Scientist: The target is a CinA C-terminal domain-containing protein from Rickettsiales.

Target sequence: MLDSQLIAIVEKIKTAAQKGVTISAAESCTGGMLAAYLTAISGSSKYFHGGIVSYSNSAKINLLSVNVGTLEKFGAVSEETAREMATGARKVLASDLAISITGIAGDTGGTRDKPIGMVCFAIANNEGVQSYTHHFTGDRTEVRQQACKIALELLLAKMTRI

Starting minibinder sequence: SEEERERLRKIRELRRQLEGVRENTVRLIVEAGMDEESSLEDALKFIDYQAERRGVSEEDAEEIKREFERDAKELIRRRRAAQ

The predicted pose of the binder on its target:
């Protein structure tokens, strides 16, 4: 069931994209949920080029060209990996913007340094790539949902800023 | 005492973790333009979660949250002024 609050954000993204801006996504912990939101409204093919669910490290490497050294040094859940995921998606899917999500949705997989609920994001465009980290609480479903919300908000903010 | 030393150690460890969380939260607000109130609220909920997990008392967690919010707001103010 898709959340109506997030669908409302996607409607704003559609409006912001009317000037011809296109979007792609690279997902890990959200498992395709972001792409589901981005495609939930009619006309989405005009702004959305596609999404890649790079759930394993090998998928990140093979589909998005994430460097093995980055994964070894910083781990799959890191701003460094998120930046390479977004850059890779933007290139492979040939979009103006790409958003990436990699994080620890739980209920396992957290460490002291990277606790459950830690999620990294990146947005890539023609000027470069910027990355962010947010810390969510809740169960696995809630973390994944909140990660989608933040990703949609990041996209909208990038599209409405000059 | 041993109990007080352990209490202070838990507080110190949480504060160290929160230095990164504060930086991440501020960057999200200032650089990405995310809503300040909702972003800080999320961070404060995270502090409650981590405090419970680490065995930090509710009283100590409330003090840590006040410090976090004060320091985050000051950092936001300074970075906005530097833009």
């Amino acid at each position: 069931m898709l959340d109506s609050q997030l669908i409302a954000i996607v409607e704003k993204i559609k409006t912001a994209a009317q000037k011809g801006v296109t979007i792609s996504a690279a997902e890990s912990c959200t498992g395709g949920m972001l792409a589901a939101y981005l495609t939930a409204i009619s006309g989405s093919s005009k702004y959305f080029h596609g999404g890649i669910v790079s759930y394993s490290n090998s998928a990140k490497i093979n589909l998005l060209s994430v460097n093995v050294g980055t994964l070894e040094k910083f781990g799959a859940v890191s701003e460094e990996t998120a930046r390479e995921m977004a850059t890779g998606a933007r290139k492979v899917l040939a979009s103006d913007l790409a958003i990436s999500i990699t994080g620890i949705a739980g209920d396992t997989g957290g460490t002291r340094d990277k606790p459950i609920g830690m999620v990294c994001f990146a947005i890539a465009n023609n000027e470069g790539v910027q990355s962010y980290t947010h810390h969510f609480t809740g169960d696995r479903t809630e973390v994944r949902q909140q990660a989608c919300k933040i990703a949609l908000e990041l996209l909208l903010a990038k599209m409405t800023r000059i | 005492s041993e109990e007080e030393r352990e209490r202070l150690r838990k507080i110190r460890e949480l504060r160290r973790q929160l230095e990164g969380v504060r930086e991440n939260t501020v960057r999200l607000i200032v650089e990405a333009g995310m809503d300040e109130e909702s972003s800080l609220e999320d961070a404060l909920k995270f502090i409650d979660y981590q405090a419970e997990r680490r065995g930090v008392s509710e009283e100590d967690a409330e003090e840590i949250k006040r410090e976090f919010e004060r320091d985050a707001k000051e950092l936001i103010r300074r970075r906005r002024a530097a833009q």

Every structure and binding outcome here comes from computation rather than experiment.

Would the L28Y variant outcompete the starting design for the target?

Colleague: No, it is predicted to lose, so the starting design remains the running best. L28, in the binder's first helix, rests against the target's Y132 and H134 on a strand. With tyrosine there, the complex cannot be modelled with confidence. A rigid ring with a polar tip may fit poorly where leucine sits.

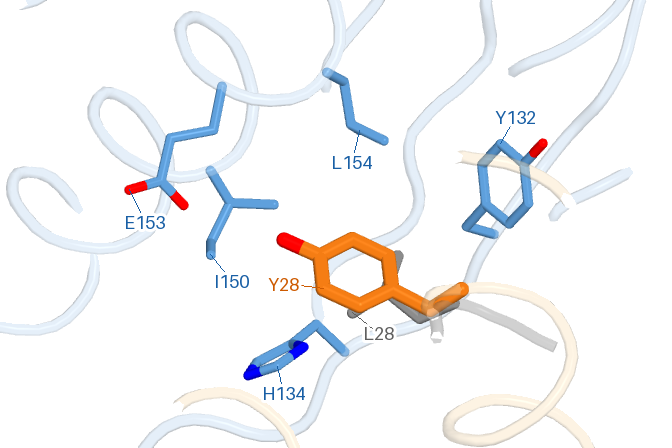
L28Y near the target's Y132 and H134, with the old side chain gray, the new one orange and target residues blue. In every panel, a dashed line is a polar contact in that particular model; a bond that most other predictions lack is treated as absent in the text.

Scientist: Give me a call on L28M/A32F: keep, cut, or indifferent?

Colleague: Cut; predicted binding worsens sharply. The binder's L28 and A32, a helical turn apart, both touch the target's Y132, and the variant has no dependable placement. Methionine is more flexible than leucine and phenylalanine far larger than alanine, but this pair cannot tell us which matters.

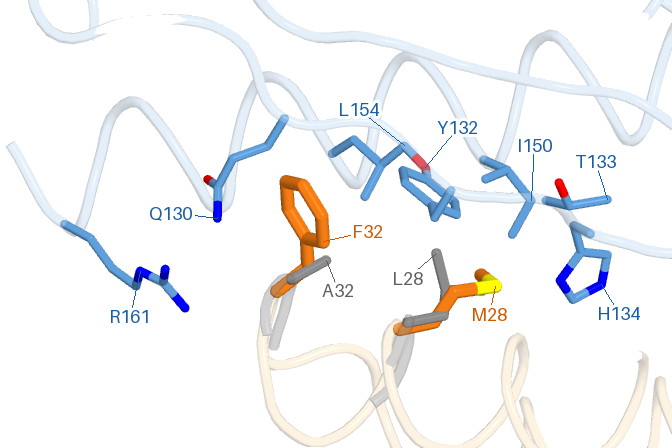
L28M/A32F, with the target's Y132, H134 and L154.

Scientist: Does N24L/E31Q render the binder less effective at binding the target?

Colleague: Yes, far less effective in the prediction. In the first helix, N24 lies against the target's T133 and hydrogen-bonds to its H135, while E31 only grazes its Y132 and R161. Leucine cannot make that hydrogen bond, and glutamine removes a negative charge near an arginine. Either could contribute, but the variant's position is too uncertain to say.

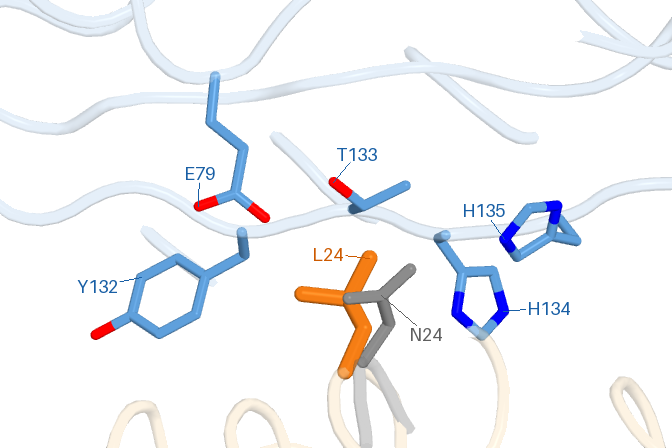
N24L laid onto the earlier design's pose, near the target's E79, T133 and H135.

Scientist: What verdict would you give A32F alone?

Colleague: Strongly unfavourable; predicted binding goes far down. The small methyl group of the binder's A32 fits against the target's Y132, and phenylalanine leaves no reliable docking arrangement. I infer that there is too little room for the ring. This mutation could account for the loss with L28M/A32F, so L28M itself remains an open question.

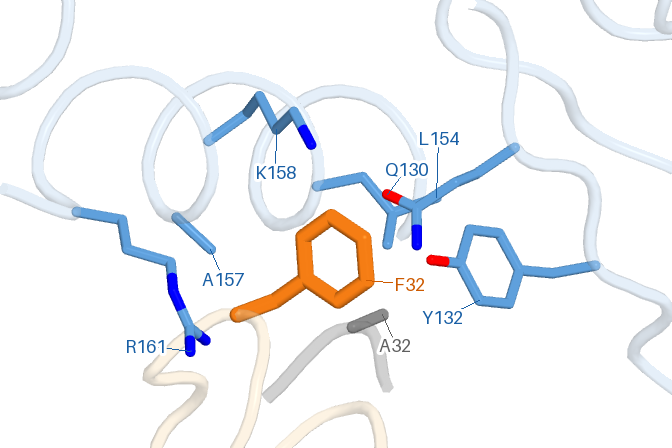
A32F, with the target's Y132, L154, A157 and R161.

Scientist: What is the expected binding outcome of A43S?

Colleague: Probably much improved binding, and this candidate becomes the running best. A43, in the binder's second helix, has no consistent contact with the target. Serine brushes the target's H134, and the neighbouring binder residue D42 now nestles against that histidine as well as hydrogen-bonding to it. A small hydroxyl may help the helix settle there, though such modest changes do not fully explain so large a gain.

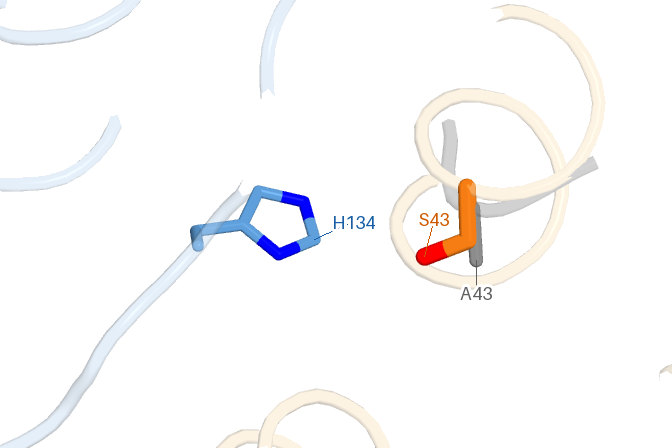
A43S beside the target's H134.

Scientist: With S43 in place, does A32L/A82R weaken the interaction with the target?

Colleague: Yes, it is predicted to weaken it greatly, and the binder's placement becomes uncertain. A82, in the third helix, has no regular target contact, whereas A32 sits against the target's Y132. Given the phenylalanine result, I suspect leucine's bulk, although the arginine is not tested separately.

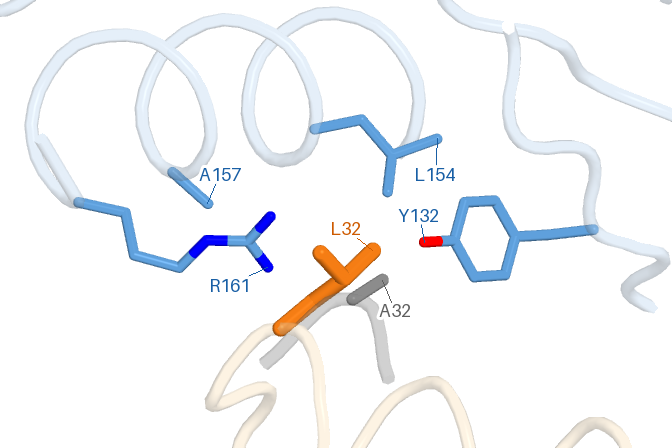
A32L, with the target's Y132, L154 and A157.

Scientist: Would the A32M variant outcompete the running best?

Colleague: No, it would plausibly lose by a wide margin. Replacing the alanine beside the target's Y132 again leaves no trustworthy model of the complex. Methionine can bend around obstacles that a ring cannot, so its loss suggests that size itself is the problem at the binder's position 32.

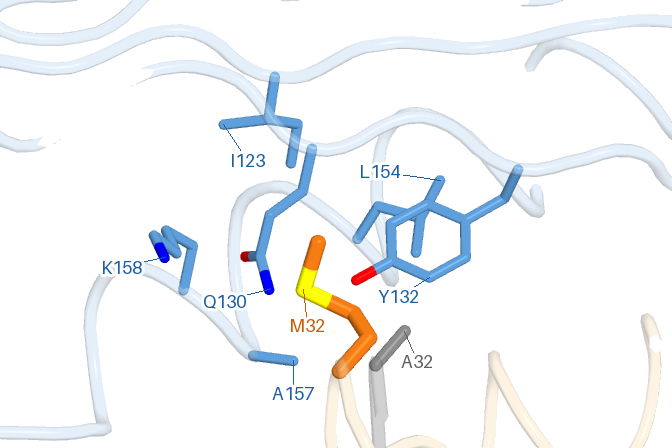
A32M among the target's Y132, L154 and A157.

Scientist: Keep, cut, or indifferent on R27E/S39D?

Colleague: Cut; modelled binding is much worse, with no well-defined pose. R27, in the first helix, forms a salt bridge with the target's E79 and hydrogen-bonds to the backbone of its S131. Glutamate can supply neither and would bring negative charge toward E79. That is a likely cause, but the candidate also puts an acid at the binder's S39, which skims the target's H134 from the second helix.

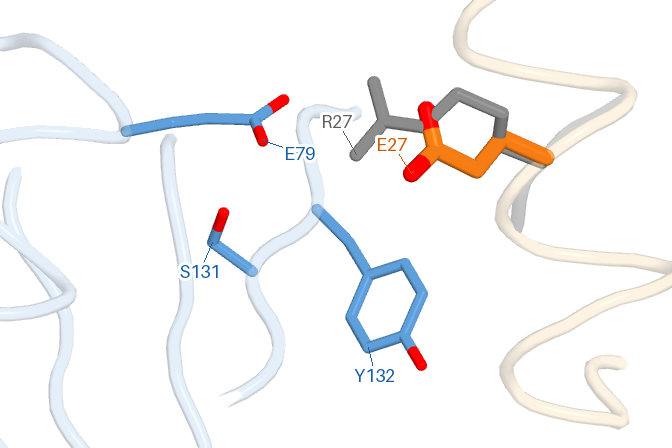
R27E laid onto the earlier design's pose, near the target's E79 and S131.

Scientist: Does Q17H/S39Y make the binder less effective?

Colleague: Yes, it is predicted to be less effective. Q17, in the first helix, only grazes R112 and P115 in a target loop, while histidine sits firmly against P115. At binder position 39, tyrosine replaces a light touch on the target's H134 with packing against H134 and I150 and a hydrogen bond to E153. These contacts do not explain the loss; a design can touch more of the target without faring better.

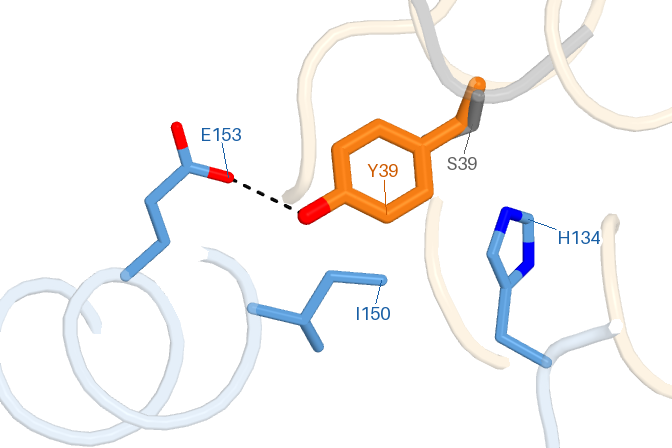
S39Y, with the target's H134, I150 and E153.

Scientist: What is your verdict on S43D?

Colleague: Very unfavourable; expected binding drops steeply. The binder's S43 lightly touches the target's H134, and aspartate loses that contact. Both alanine and aspartate fare much worse here than serine, which suggests a preference for a small, uncharged polar group. A second acid next to the binder's D42 may also be costly.

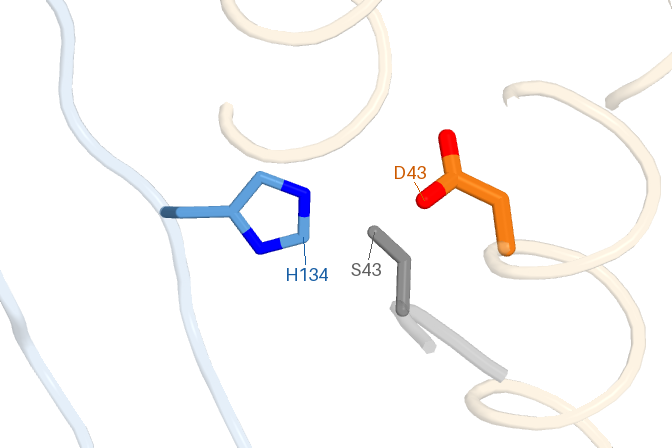
S43D beside the target's H134.

Scientist: What binding outcome do you expect from M34L/E41N?

Colleague: Probably improved binding, so both mutations join S43 in the running best. M34, in the loop between the binder's first two helices, lies against E153 and L154 on a target helix. Leucine keeps these and also reaches I150, a contact methionine makes in the starting design but lacks after A43S. Its branched side chain may suit this largely hydrophobic patch. Binder position 41 stays clear of the target with either residue, but E41N removes a charge and could share the credit.

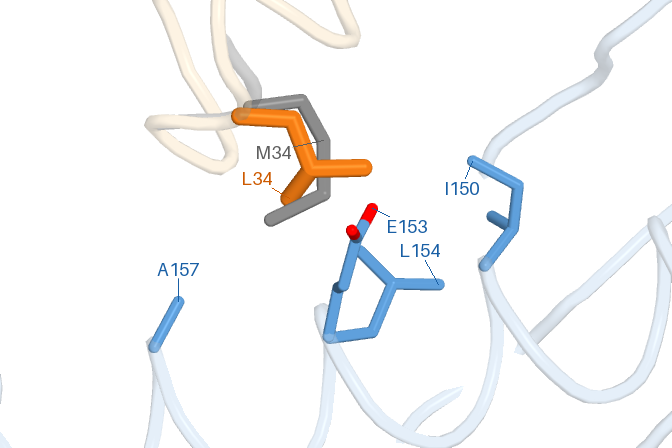
M34L against the target's I150, E153 and L154.

Scientist: Does V21N weaken the interaction?

Colleague: Yes, the predicted interaction is far weaker. V21, in the first helix, presses against the target's H135, and asparagine still does. The difference is presumably chemical: valine offers the ring a nonpolar surface, while a partly buried amide gives up water and gains no evident hydrogen bond to the target.

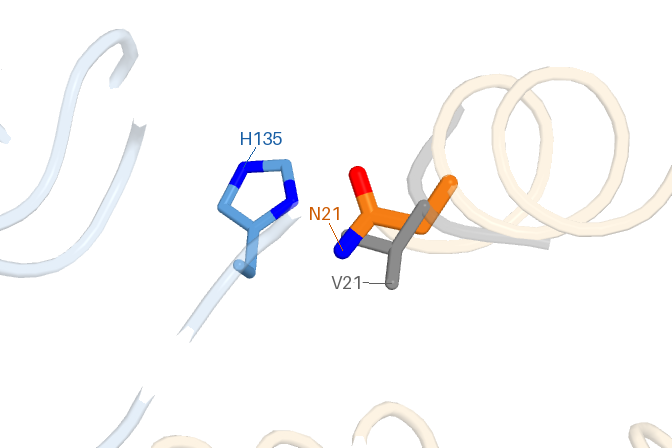
V21N against the target's H135.

Scientist: Would A32I/S39L outcompete the running best?

Colleague: No, it would plausibly lose. Isoleucine keeps alanine's contact with the target's Y132, reaches its L154 and makes a backbone hydrogen bond with its R161. Leucine at binder position 39 lies more fully against the target's H134 than serine does, and the binder's R27 and E31 gain contacts with Y132. However, the binder's L34 loses the target's I150 and L154, and its F46 loses T137. The extra bulk seems to be accommodated by shifting the binder off other contacts, though neither mutation can be blamed alone.

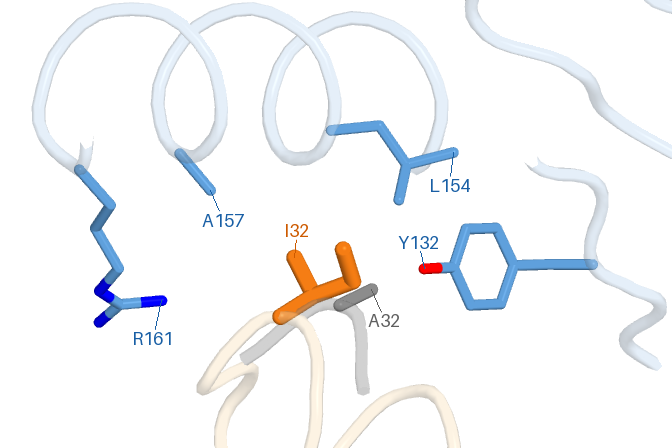
A32I, with the target's Y132, L154 and R161.

Scientist: What is your call on R27W/S39Q?

Colleague: Cut; predicted binding falls a long way, and no convincing arrangement emerges. Tryptophan lacks the positive charge that pairs the binder's R27 with the target's E79, and is unlikely to reach the target's S131 backbone in the same way. Glutamine also lengthens the binder's S39 near the target's H134. Both R27 replacements come with a mutation at 39, so the case for arginine rests partly on its contacts.

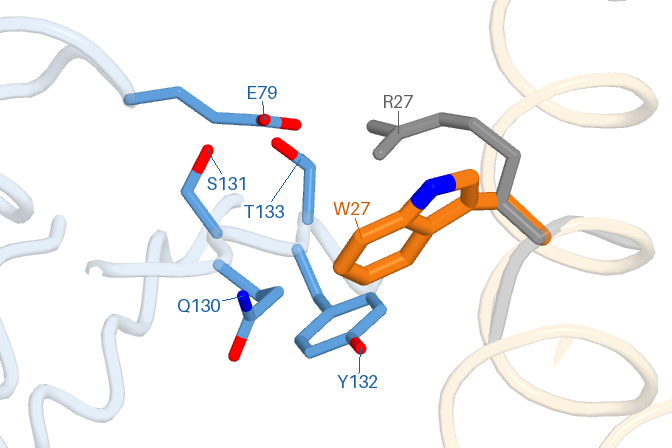
R27W laid onto the earlier design's pose, near the target's E79, S131 and Y132.

Scientist: Does E31K/F46Y render the binder less effective?

Colleague: Yes, it is computed to be much less effective. F46, in the second helix, lies against the target's P115, H135 and T137; tyrosine keeps the latter two but loses P115. E31 only brushes the target's Y132, while K31 and the adjacent A32 form backbone hydrogen bonds with its R161. The binder's R54 also ceases to sit near the like-charged target R112, yet these apparent benefits do not compensate. The added hydroxyl may disturb the ring's fit, or lysine may be unwelcome near R161; the pair does not separate these explanations.

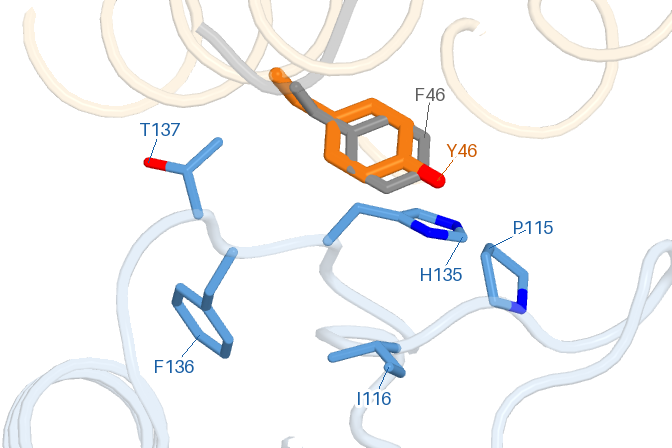
F46Y, with the target's P115, H135 and T137.

Scientist: What verdict would you give Q17L/N24D?

Colleague: Favourable; predicted binding goes up, and both mutations enter the running best. Like glutamine, leucine at binder position 17 only skims the target's R112 and P115, now brushing D113 too. The binder's N24 no longer has its starting hydrogen bond to the target's H135 at this stage. Aspartate keeps its contact with T133 but puts negative charge near the target's E79. The contacts do not explain the gain, and neither mutation is isolated.

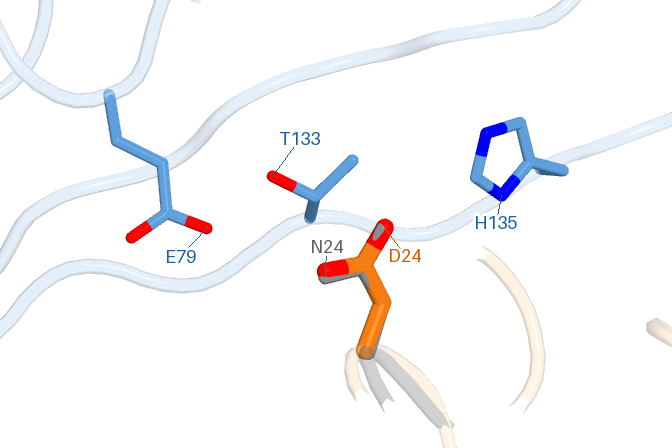
N24D, with the target's E79, T133 and H135.

Scientist: Which design is best overall?

Colleague: The one carrying Q17L/N24D/M34L/E41N/A43S. It is predicted to bind far better than the start, with a confidently modelled interface.

Final sequence: SEEERERLRKIRELRRLLEGVREDTVRLIVEAGLDEESSLNDSLKFIDYQAERRGVSEEDAEEIKREFERDAKELIRRRRAAQ

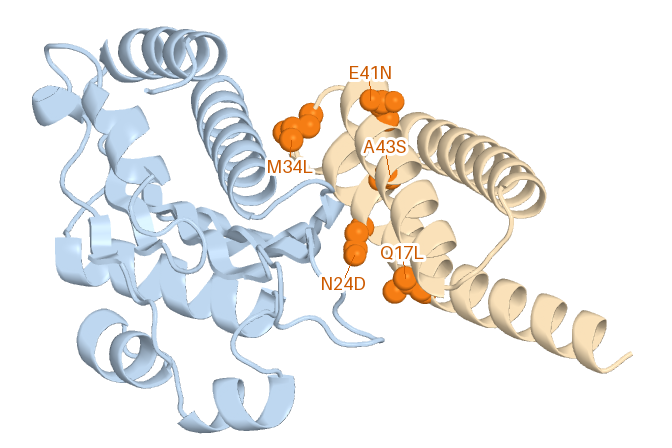
The final complex, with the target pale blue, the binder pale orange and side chains that differ from the start as orange spheres.

Scientist: What does this target want from a binder?

Colleague: The predictions favour compact nonpolar side chains along the target's Y132 to H135 strand: the binder's V21 against H135, L28 against Y132 and H134, and a small A32 against Y132. On either side, the binder's L34 covers the target's I150, E153 and L154, while F46 covers P115, H135 and T137, with Y49 also on T137.

Among the binder's polar residues, the predictions favour a small, neutral S43 beside D42, which hydrogen-bonds to the target's H134. The best design retains salt bridges from its R27 to the target's E79 and from its E13 to the target's R112. Its L17, D24 and N41, like L34, are supported only as parts of pairs.

The clearest things to avoid are bulk at binder position 32, tyrosine at 28, a polar amide at 21 and an acid at 43. Replacing R27, enlarging S39 and adding a hydroxyl to F46 also look unfavourable in the predictions, though each appears only alongside another mutation.